# Designing a minibinder for limonene-1,2-epoxide hydrolase

The target is limonene-1,2-epoxide hydrolase from Actinomycetes.

Target sequence: MSVVRQNAVPQNDLEKLSLEFFDAWSRSDVEELLAYFAPDAVYHNVPLEPLKGTGEIQTFLEGYFSAVHLEIVTPLLATVGSTVLSERIDILTVAGRPPFDLPVAGVMTFNDSGAISEWRDYFDLGAAERGTGMIF

Starting binder: MDEERVEELLRKLSRMSERAEGRYAPYVERLRRMDPRDYLPILEALYRDALARGDGYATFAVAAAIVTVESLLREERERRRR

Computed backbone of the complex, before any changes:
């Protein structure tokens, strides 16, 4: 049974903002994405090194978009206080290979200004590397 | 500095260079002879070279290495605080 490739209907403003942020990744625009983060945000792809602050996030995004195009589908969202939980399909496209579906669970916390202050993604690193041919 | 993380960083860069048919090998060889505390200028030069060539795979691998060294340097500074 295939997972439904359709975004959840957001139930609140933070879920709507989360979907807008996830959609923005398909534009591969580093400056656009950086505007969502607090200056001291921690972005942690849990199998990898955490990125602390917009400077490190910028370096990562510039490198990432040099190799990968990302489209995100988010079938499930839930909210606890200022934290949005997501189940996603991160569709990774690397030159010379077909798109690869990476299941991801995310935990994303917004501060009082509506900026992302913490973001953790849980996923199978080995599957991502095998599916894309990348060494992350 | 954490030797295991440095060795893993160098292994990843070596695999990146092998995929590029040895194009970046001089950078990796130089890094192996250096104190990791001094890696950033060399990694930044490598990053610019890969970017100028349009080598997206190498550009990403080097960006990851830069972030790793930045993290290691930050951790070392934190250990020195009293």
């Amino acid at each position: 049974m295939s997972v439904v490739r359709q975004n959840a209907v957001p139930q609140n403003d933070l879920e709507k903002l989360s979907l807008e942020f996830f959609d923005a990744w398909s534009r591969s625009d580093v400056e656009e994405l950086l505007a969502y983060f607090a200056p001291d945000a921690v972005y942690h792809n849990v199998p990898l090194e955490p990125l602390k602050g917009t400077g490190e996030i910028q370096t990562f995004l510039e490198g990432y978009f040099s190799a990968v195009h990302l489209e995100i589908v988010t079938p499930l969202l839930a909210t606890v206080g200022s934290t949005v939980l997501s189940e996603r399909i991160d569709i990774l496209t690397v030159a010379g290979r077909p798109p690869f579906d990476l299941p991801v669970a995310g935990v994303m916390t917004f501060n009082d200004s509506g900026a992302i202050s913490e973001w953790r993604d849980y996923f199978d690193l080995g599957a991502a590397e095998r599916g894309t041919g990348m060494i992350f | 500095m954490d030797e295991e993380r440095v060795e893993e960083l160098l292994r990843k860069l070596s695999r990146m260079s092998e995929r590029a048919e040895g194009r970046y090998a001089p950078y990796v060889e130089r890094l192996r002879r250096m104190d990791p505390r001094d890696y950033l200028p060399i990694l930044e030069a490598l990053y610019r070279d890969a970017l100028a060539r349009g080598d997206g795979y190498a550009t990403f691998a080097v960006a990851a290495a830069i972030v790793t060294v930045e993290s290691l340097l930050r951790e070392e500074r934190e250990r020195r605080r009293r």

All structures and outcomes here are predicted rather than measured, and real binding may differ.

## Trial 1

Binder R74, on helix 4, forms a salt bridge with target E56 and rests against the like-charged target K52. What does R74→K do?

Predicted affinity is lower, so the starting design remains the template, the best design so far. The variant cannot be placed reliably on the target. Lysine keeps the charge but may reach E56 less easily.

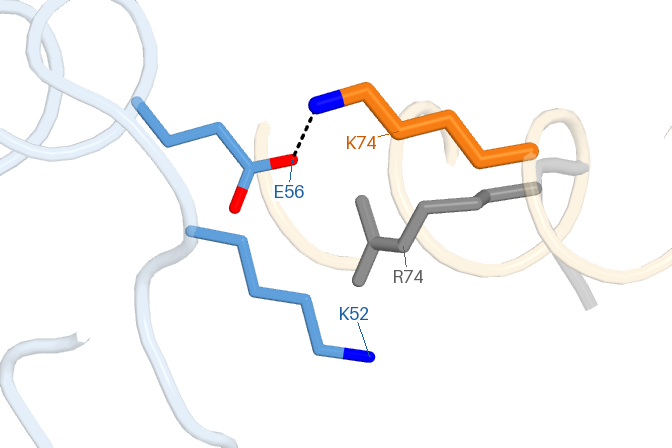
R74→K beside target K52 and E56, with the old side chain gray, the new one orange and target residues blue. These views use one predicted model apiece and draw its polar contacts as dashes; only those that persist from model to model count as bonds in the text.

## Trial 2

Binder A64, on helix 4, makes no consistent contact with the target. What follows from A64→I?

The modelled interaction gets much stronger, and the mutation enters the template. I64 lies against target F60, suggesting that a longer side chain fills space that alanine leaves empty.

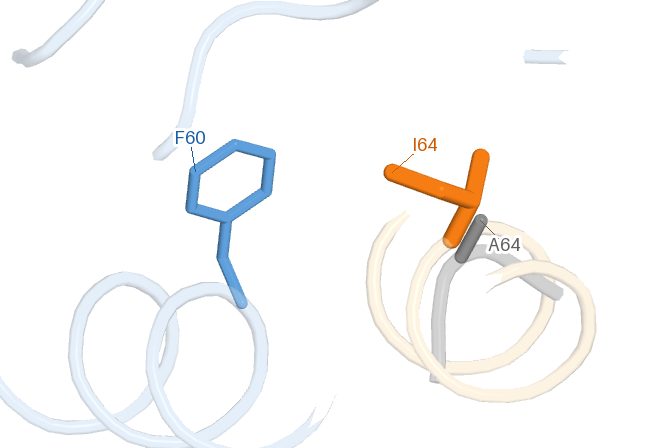
A64→I with target F60.

## Trial 3

Binder S71, on helix 4, only grazes target E49 and E56. How does S71→E fare?

Computed binding goes down sharply, and serine stays. The glutamate meets target K52 but also sits near target E56, where repulsion between negative charges probably outweighs the added contact.

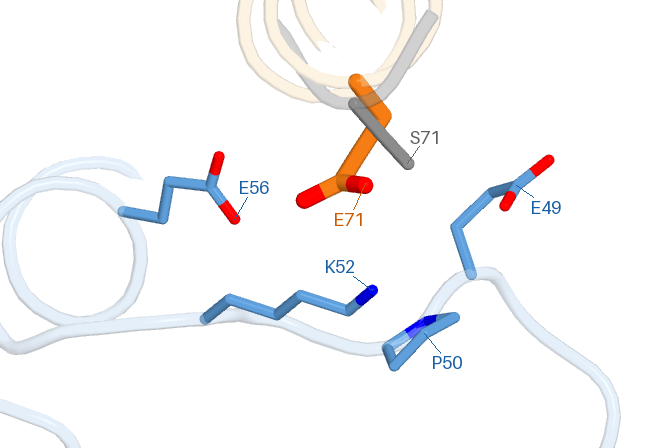
S71→E among target E49, P50, K52 and E56.

## Trial 4

Binder K12, on helix 1, leans on target F136 and hydrogen-bonds to its backbone. What is the effect of K12→R?

The mutation is expected to reduce affinity and is dropped. Arginine keeps these interactions, and binder T68 gains contact with target E49, so the contacts do not explain the loss.

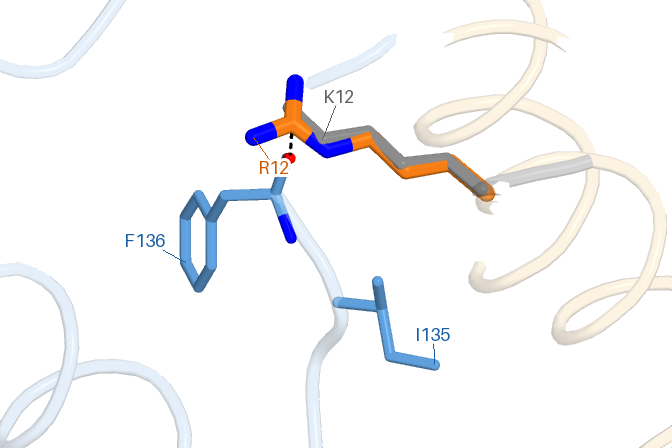
K12→R next to target I135 and F136.

## Trial 5

Binder E70, on helix 4, holds its negative charge near target E56. What happens with E70→M?

Predicted affinity is higher, and M70 is carried forward. Methionine packs against E56, although binder V67 loses its contact with that residue. The gain likely comes from replacing a repelling charge with a neutral, flexible side chain.

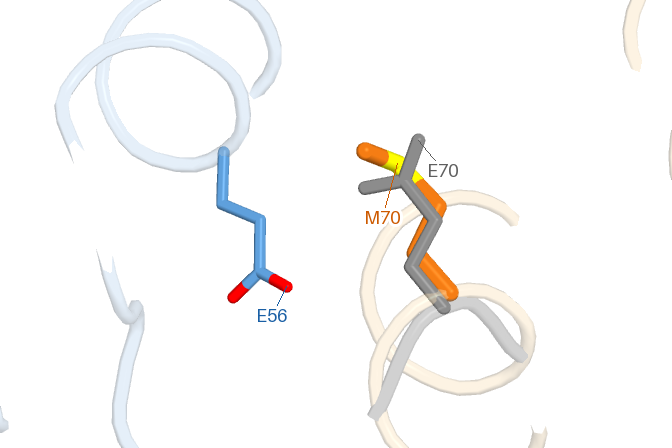
E70→M with target E56.

## Trial 6

With M70 in the template, binder S71 still just brushes target E49 and E56. What does S71→E do in this setting?

The modelled interaction again gets much weaker, and S71 is retained. No dependable bound structure emerges, but repulsion from target E56 remains a plausible cause, even with the binder's neighbouring glutamate gone.

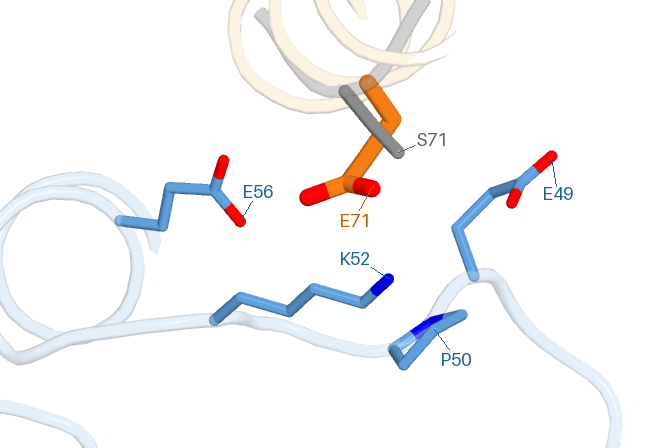
S71→E near target E49, P50, K52 and E56.

## Trial 7

Binder T68, on helix 4, sits against target E49. How does the design respond to T68→L?

Computed binding falls steeply, so threonine stays. Leucine still touches E49, but binder I64 shifts from target F60 to F136, and binder K12 loses target I135. The bulkier side chain may disturb how the binder sits.

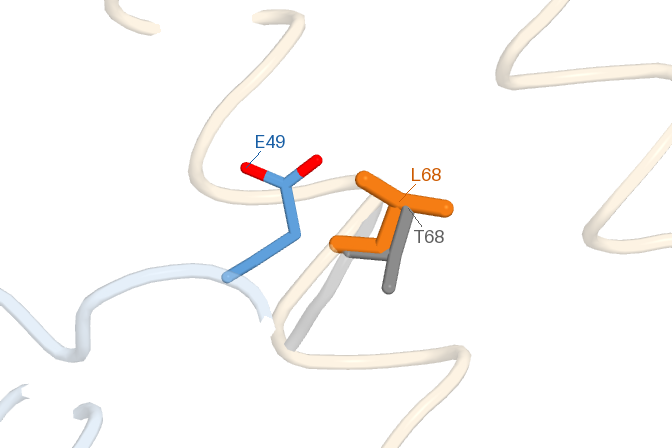
T68→L beside target E49.

## Trial 8

Binder R5, on helix 1, makes a salt bridge with target E49. What comes of R5→V?

Predicted affinity is lower, and the template keeps R5. Valine hardly reaches E49, while binder I64 adds contact with target F136. Loss of the charge pair is the likeliest reason.

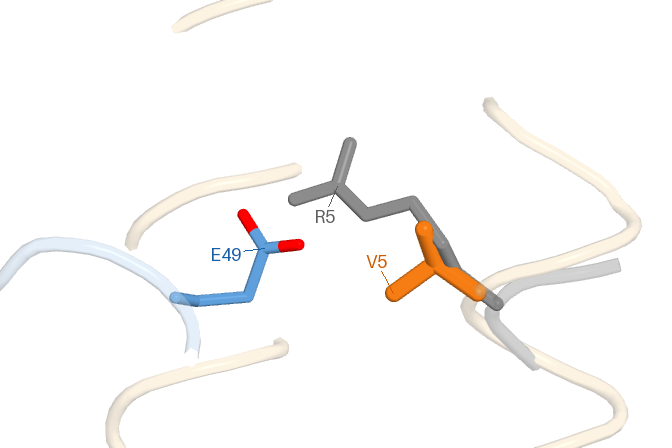
R5→V with target E49.

## Trial 9

Binder T68 remains in contact with the acidic target E49. What does T68→K bring?

It is expected to reduce affinity greatly and is discarded. Lysine only skims target E49 and F136, forming no salt bridge, and binder K12 stops packing against F136. Together with the leucine result, this suggests that position 68 suits a small side chain.

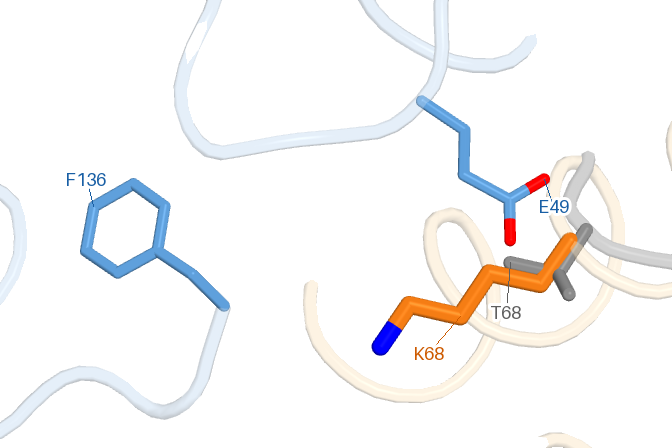
T68→K near target E49 and F136.

## Trial 10

Binder F60, on helix 4, nestles among target F60, G63, Y64, M134 and F136. How does F60→Y turn out?

The modelled interaction gets far weaker, and phenylalanine stays. The variant's placement is uncertain, but this largely nonpolar pocket may offer neither room nor a hydrogen-bond partner for the added hydroxyl.

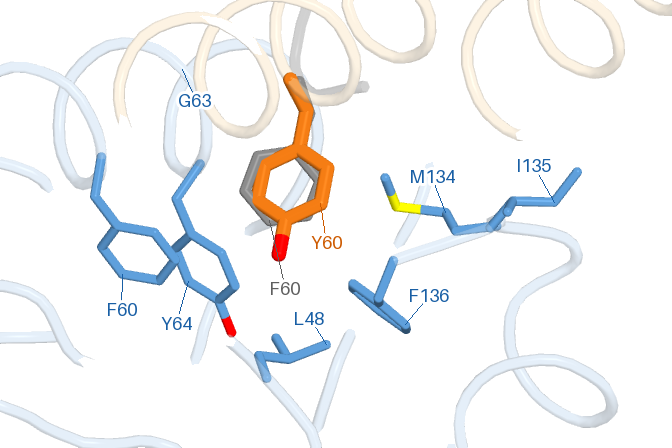
F60→Y among target residues including F60, G63, Y64, M134 and F136.

## Trial 11

Binder R15, on helix 1, lies against target I135. What results from R15→W?

Computed binding is about the same, so the template stands. Tryptophan also rests on I135. Elsewhere, binder F60 gains target A67 and binder V67 regains target E56, while binder K12 loses I135 and binder I64 trades target F60 for F136. These shifts may cancel out.

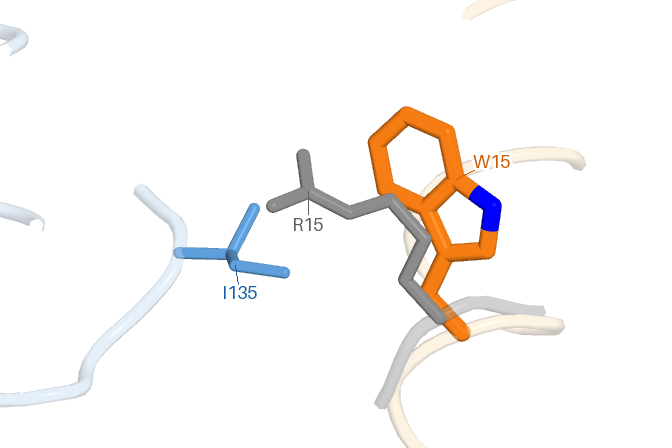
R15→W beside target I135.

## Trial 12

Binder Y57, on helix 4, touches G133 and M134 in a target loop. What does Y57→I do?

Predicted affinity is much higher, and I57 joins the template. Isoleucine contacts target M134 and I135. Binder R15 now forms a salt bridge with target E129, binder R19 reaches I135, and binder F60 meets target A67. The compact, nonpolar side chain probably fits the loop better and lets its neighbours settle in.

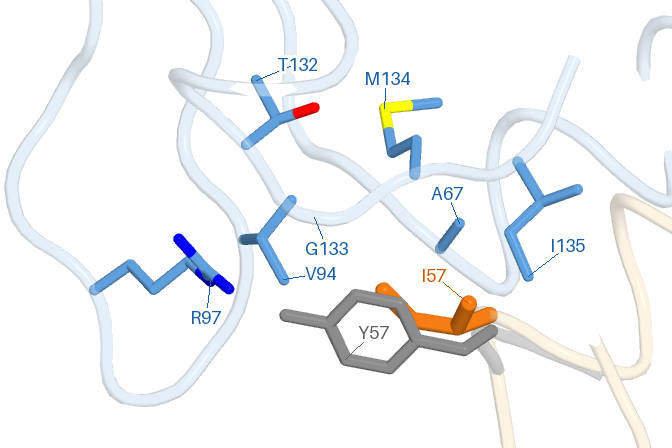
Y57→I with target residues including A67, G133, M134 and I135.

## Trial 13

In the template carrying I57, binder K12 still contacts target F136 and hydrogen-bonds to its backbone. How does K12→R fare here?

Predicted affinity is essentially unchanged, and lysine is kept. Arginine preserves the F136 interactions, while binder I64 loses target F60. The contrast with trial 4 suggests that the mutation's cost depends on its surroundings.

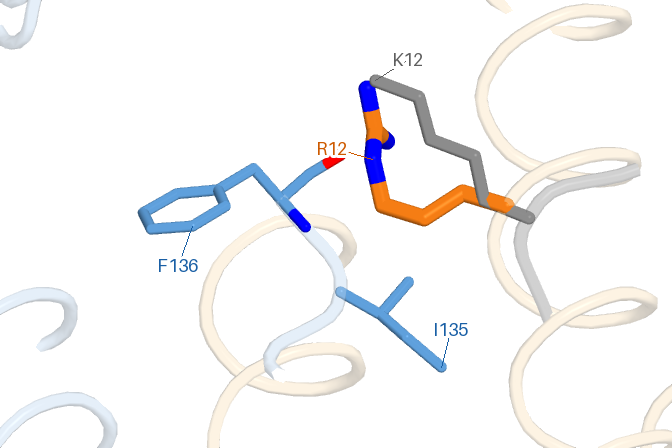
K12→R alongside target I135 and F136.

## Trial 14

Binder F60 now touches target F60, G63, Y64, A67, M134 and F136. What follows from F60→R?

Computed binding goes down a long way, and the mutation is rejected. The variant has no trustworthy placement. Burying a charge here is probably costly, and, as with tyrosine, a larger and more polar side chain seems ill suited to the pocket.

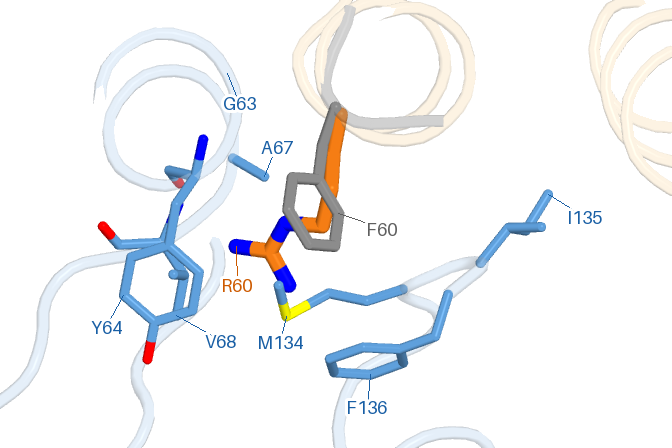
F60→R laid onto the template's pose, with target residues including G63, Y64, A67, M134 and F136.

## Trial 15

Binder R15 now pairs with target E129 in a salt bridge. What is the effect of R15→H?

The modelled interaction holds steady, and R15 remains. Histidine gives up the salt bridge and rests against target I135. Either the charge pair contributes little or the new packing makes up for it.

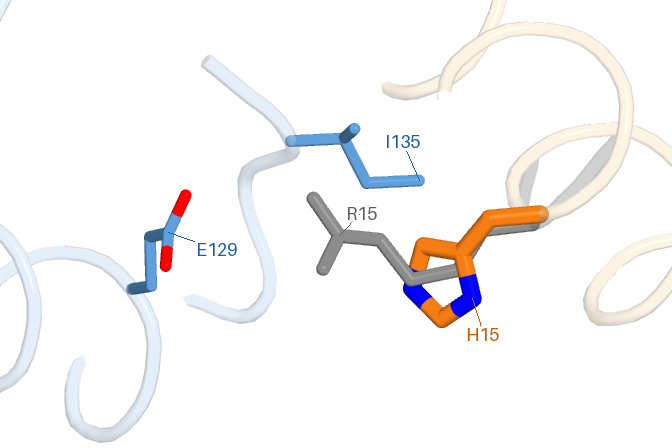
R15→H with target E129 and I135.

## Trial 16

Binder A61, on helix 4, touches target I135. What happens with A61→F?

Predicted affinity is far lower, so alanine stays. The ring contacts target M134 and I135, but binder I57 loses I135. Binder R15 also loses its salt bridge to target E129, and binder R19 its hydrogen bond to target G133. The added bulk probably wedges the loop away.

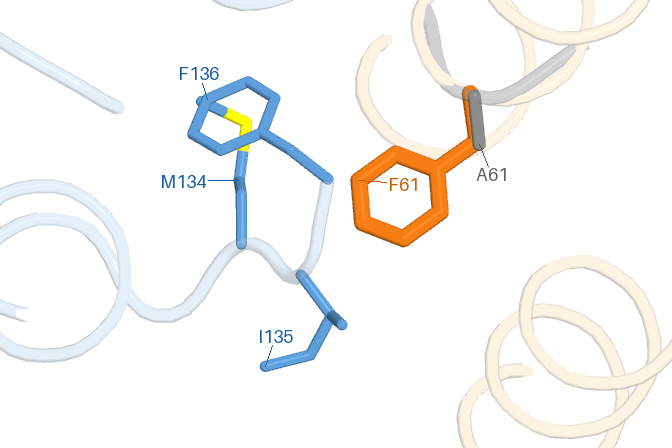
A61→F beside target M134, I135 and F136.

## Trial 17

Binder R19, on helix 1, hydrogen-bonds to the backbone of target G133, touches target I135 and lies near the like-charged target R97. What comes of R19→Y?

Computed binding stays about level, and the template is unchanged. Tyrosine keeps only the I135 contact. Relief of the repulsion may offset the lost hydrogen bond.

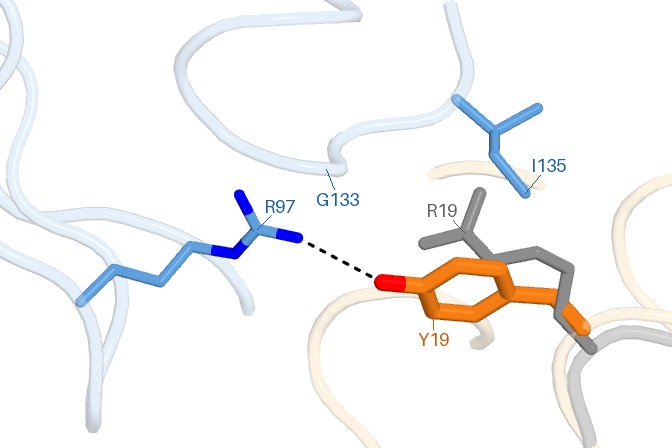
R19→Y near target R97, G133 and I135.

## Trial 18

Binder I64 sits against target F60 and F136. How does the design respond to I64→K?

The mutation is expected to leave affinity much as it is, and isoleucine stays. Lysine keeps these contacts and hydrogen-bonds to the backbone of target I135 and F136, while binder R15 gains contact with I135. Its carbon chain probably stands in for isoleucine, with the hydrogen bonds compensating for bringing a charge into the interface.

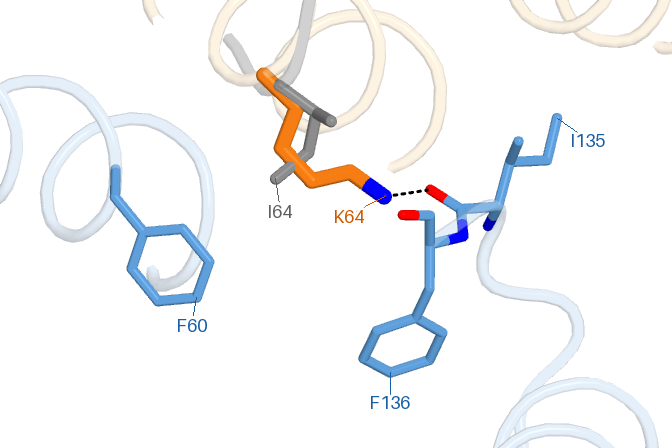
I64→K with target F60, I135 and F136.

## The resulting design

The best design carries Y57→I/A64→I/E70→M. Its predicted affinity is much higher than that of the starting binder, and its interface is modelled with confidence.

Final binder: MDEERVEELLRKLSRMSERAEGRYAPYVERLRRMDPRDYLPILEALYRDALARGDGIATFAVAIAIVTVMSLLREERERRRR

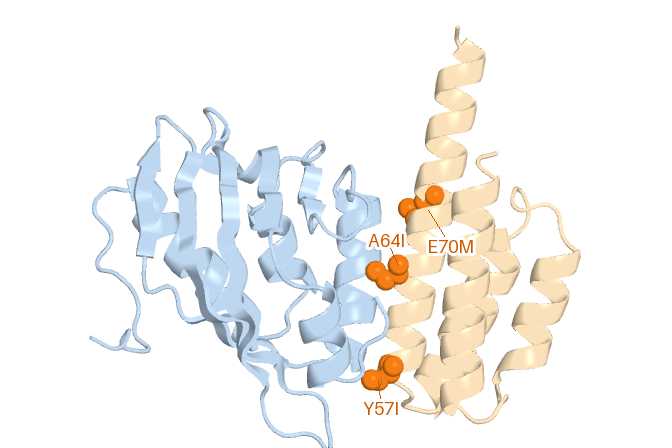
The final complex, with the target pale blue, the binder pale orange and the side chains that differ from the start as orange spheres.

## What this target wants

The predictions favor a nonpolar face on binder helix 4. Phenylalanine at 60 fills the pocket between the target's helix and its M134–F136 loop, and isoleucine at 57 lies along that loop. Position 64 needs enough length to reach target F60, which isoleucine or lysine supplies.

Around this core, they favor arginine at binder positions 5 and 74, paired with target E49 and E56, and neutral methionine at 70. Lysine at 12 does at least as well as arginine, while 15 and 19 tolerate the ring-bearing replacements tried.

They disfavor tyrosine or arginine at binder position 60, larger side chains at 61 and 68, and glutamate at 70 or 71, close to target E56.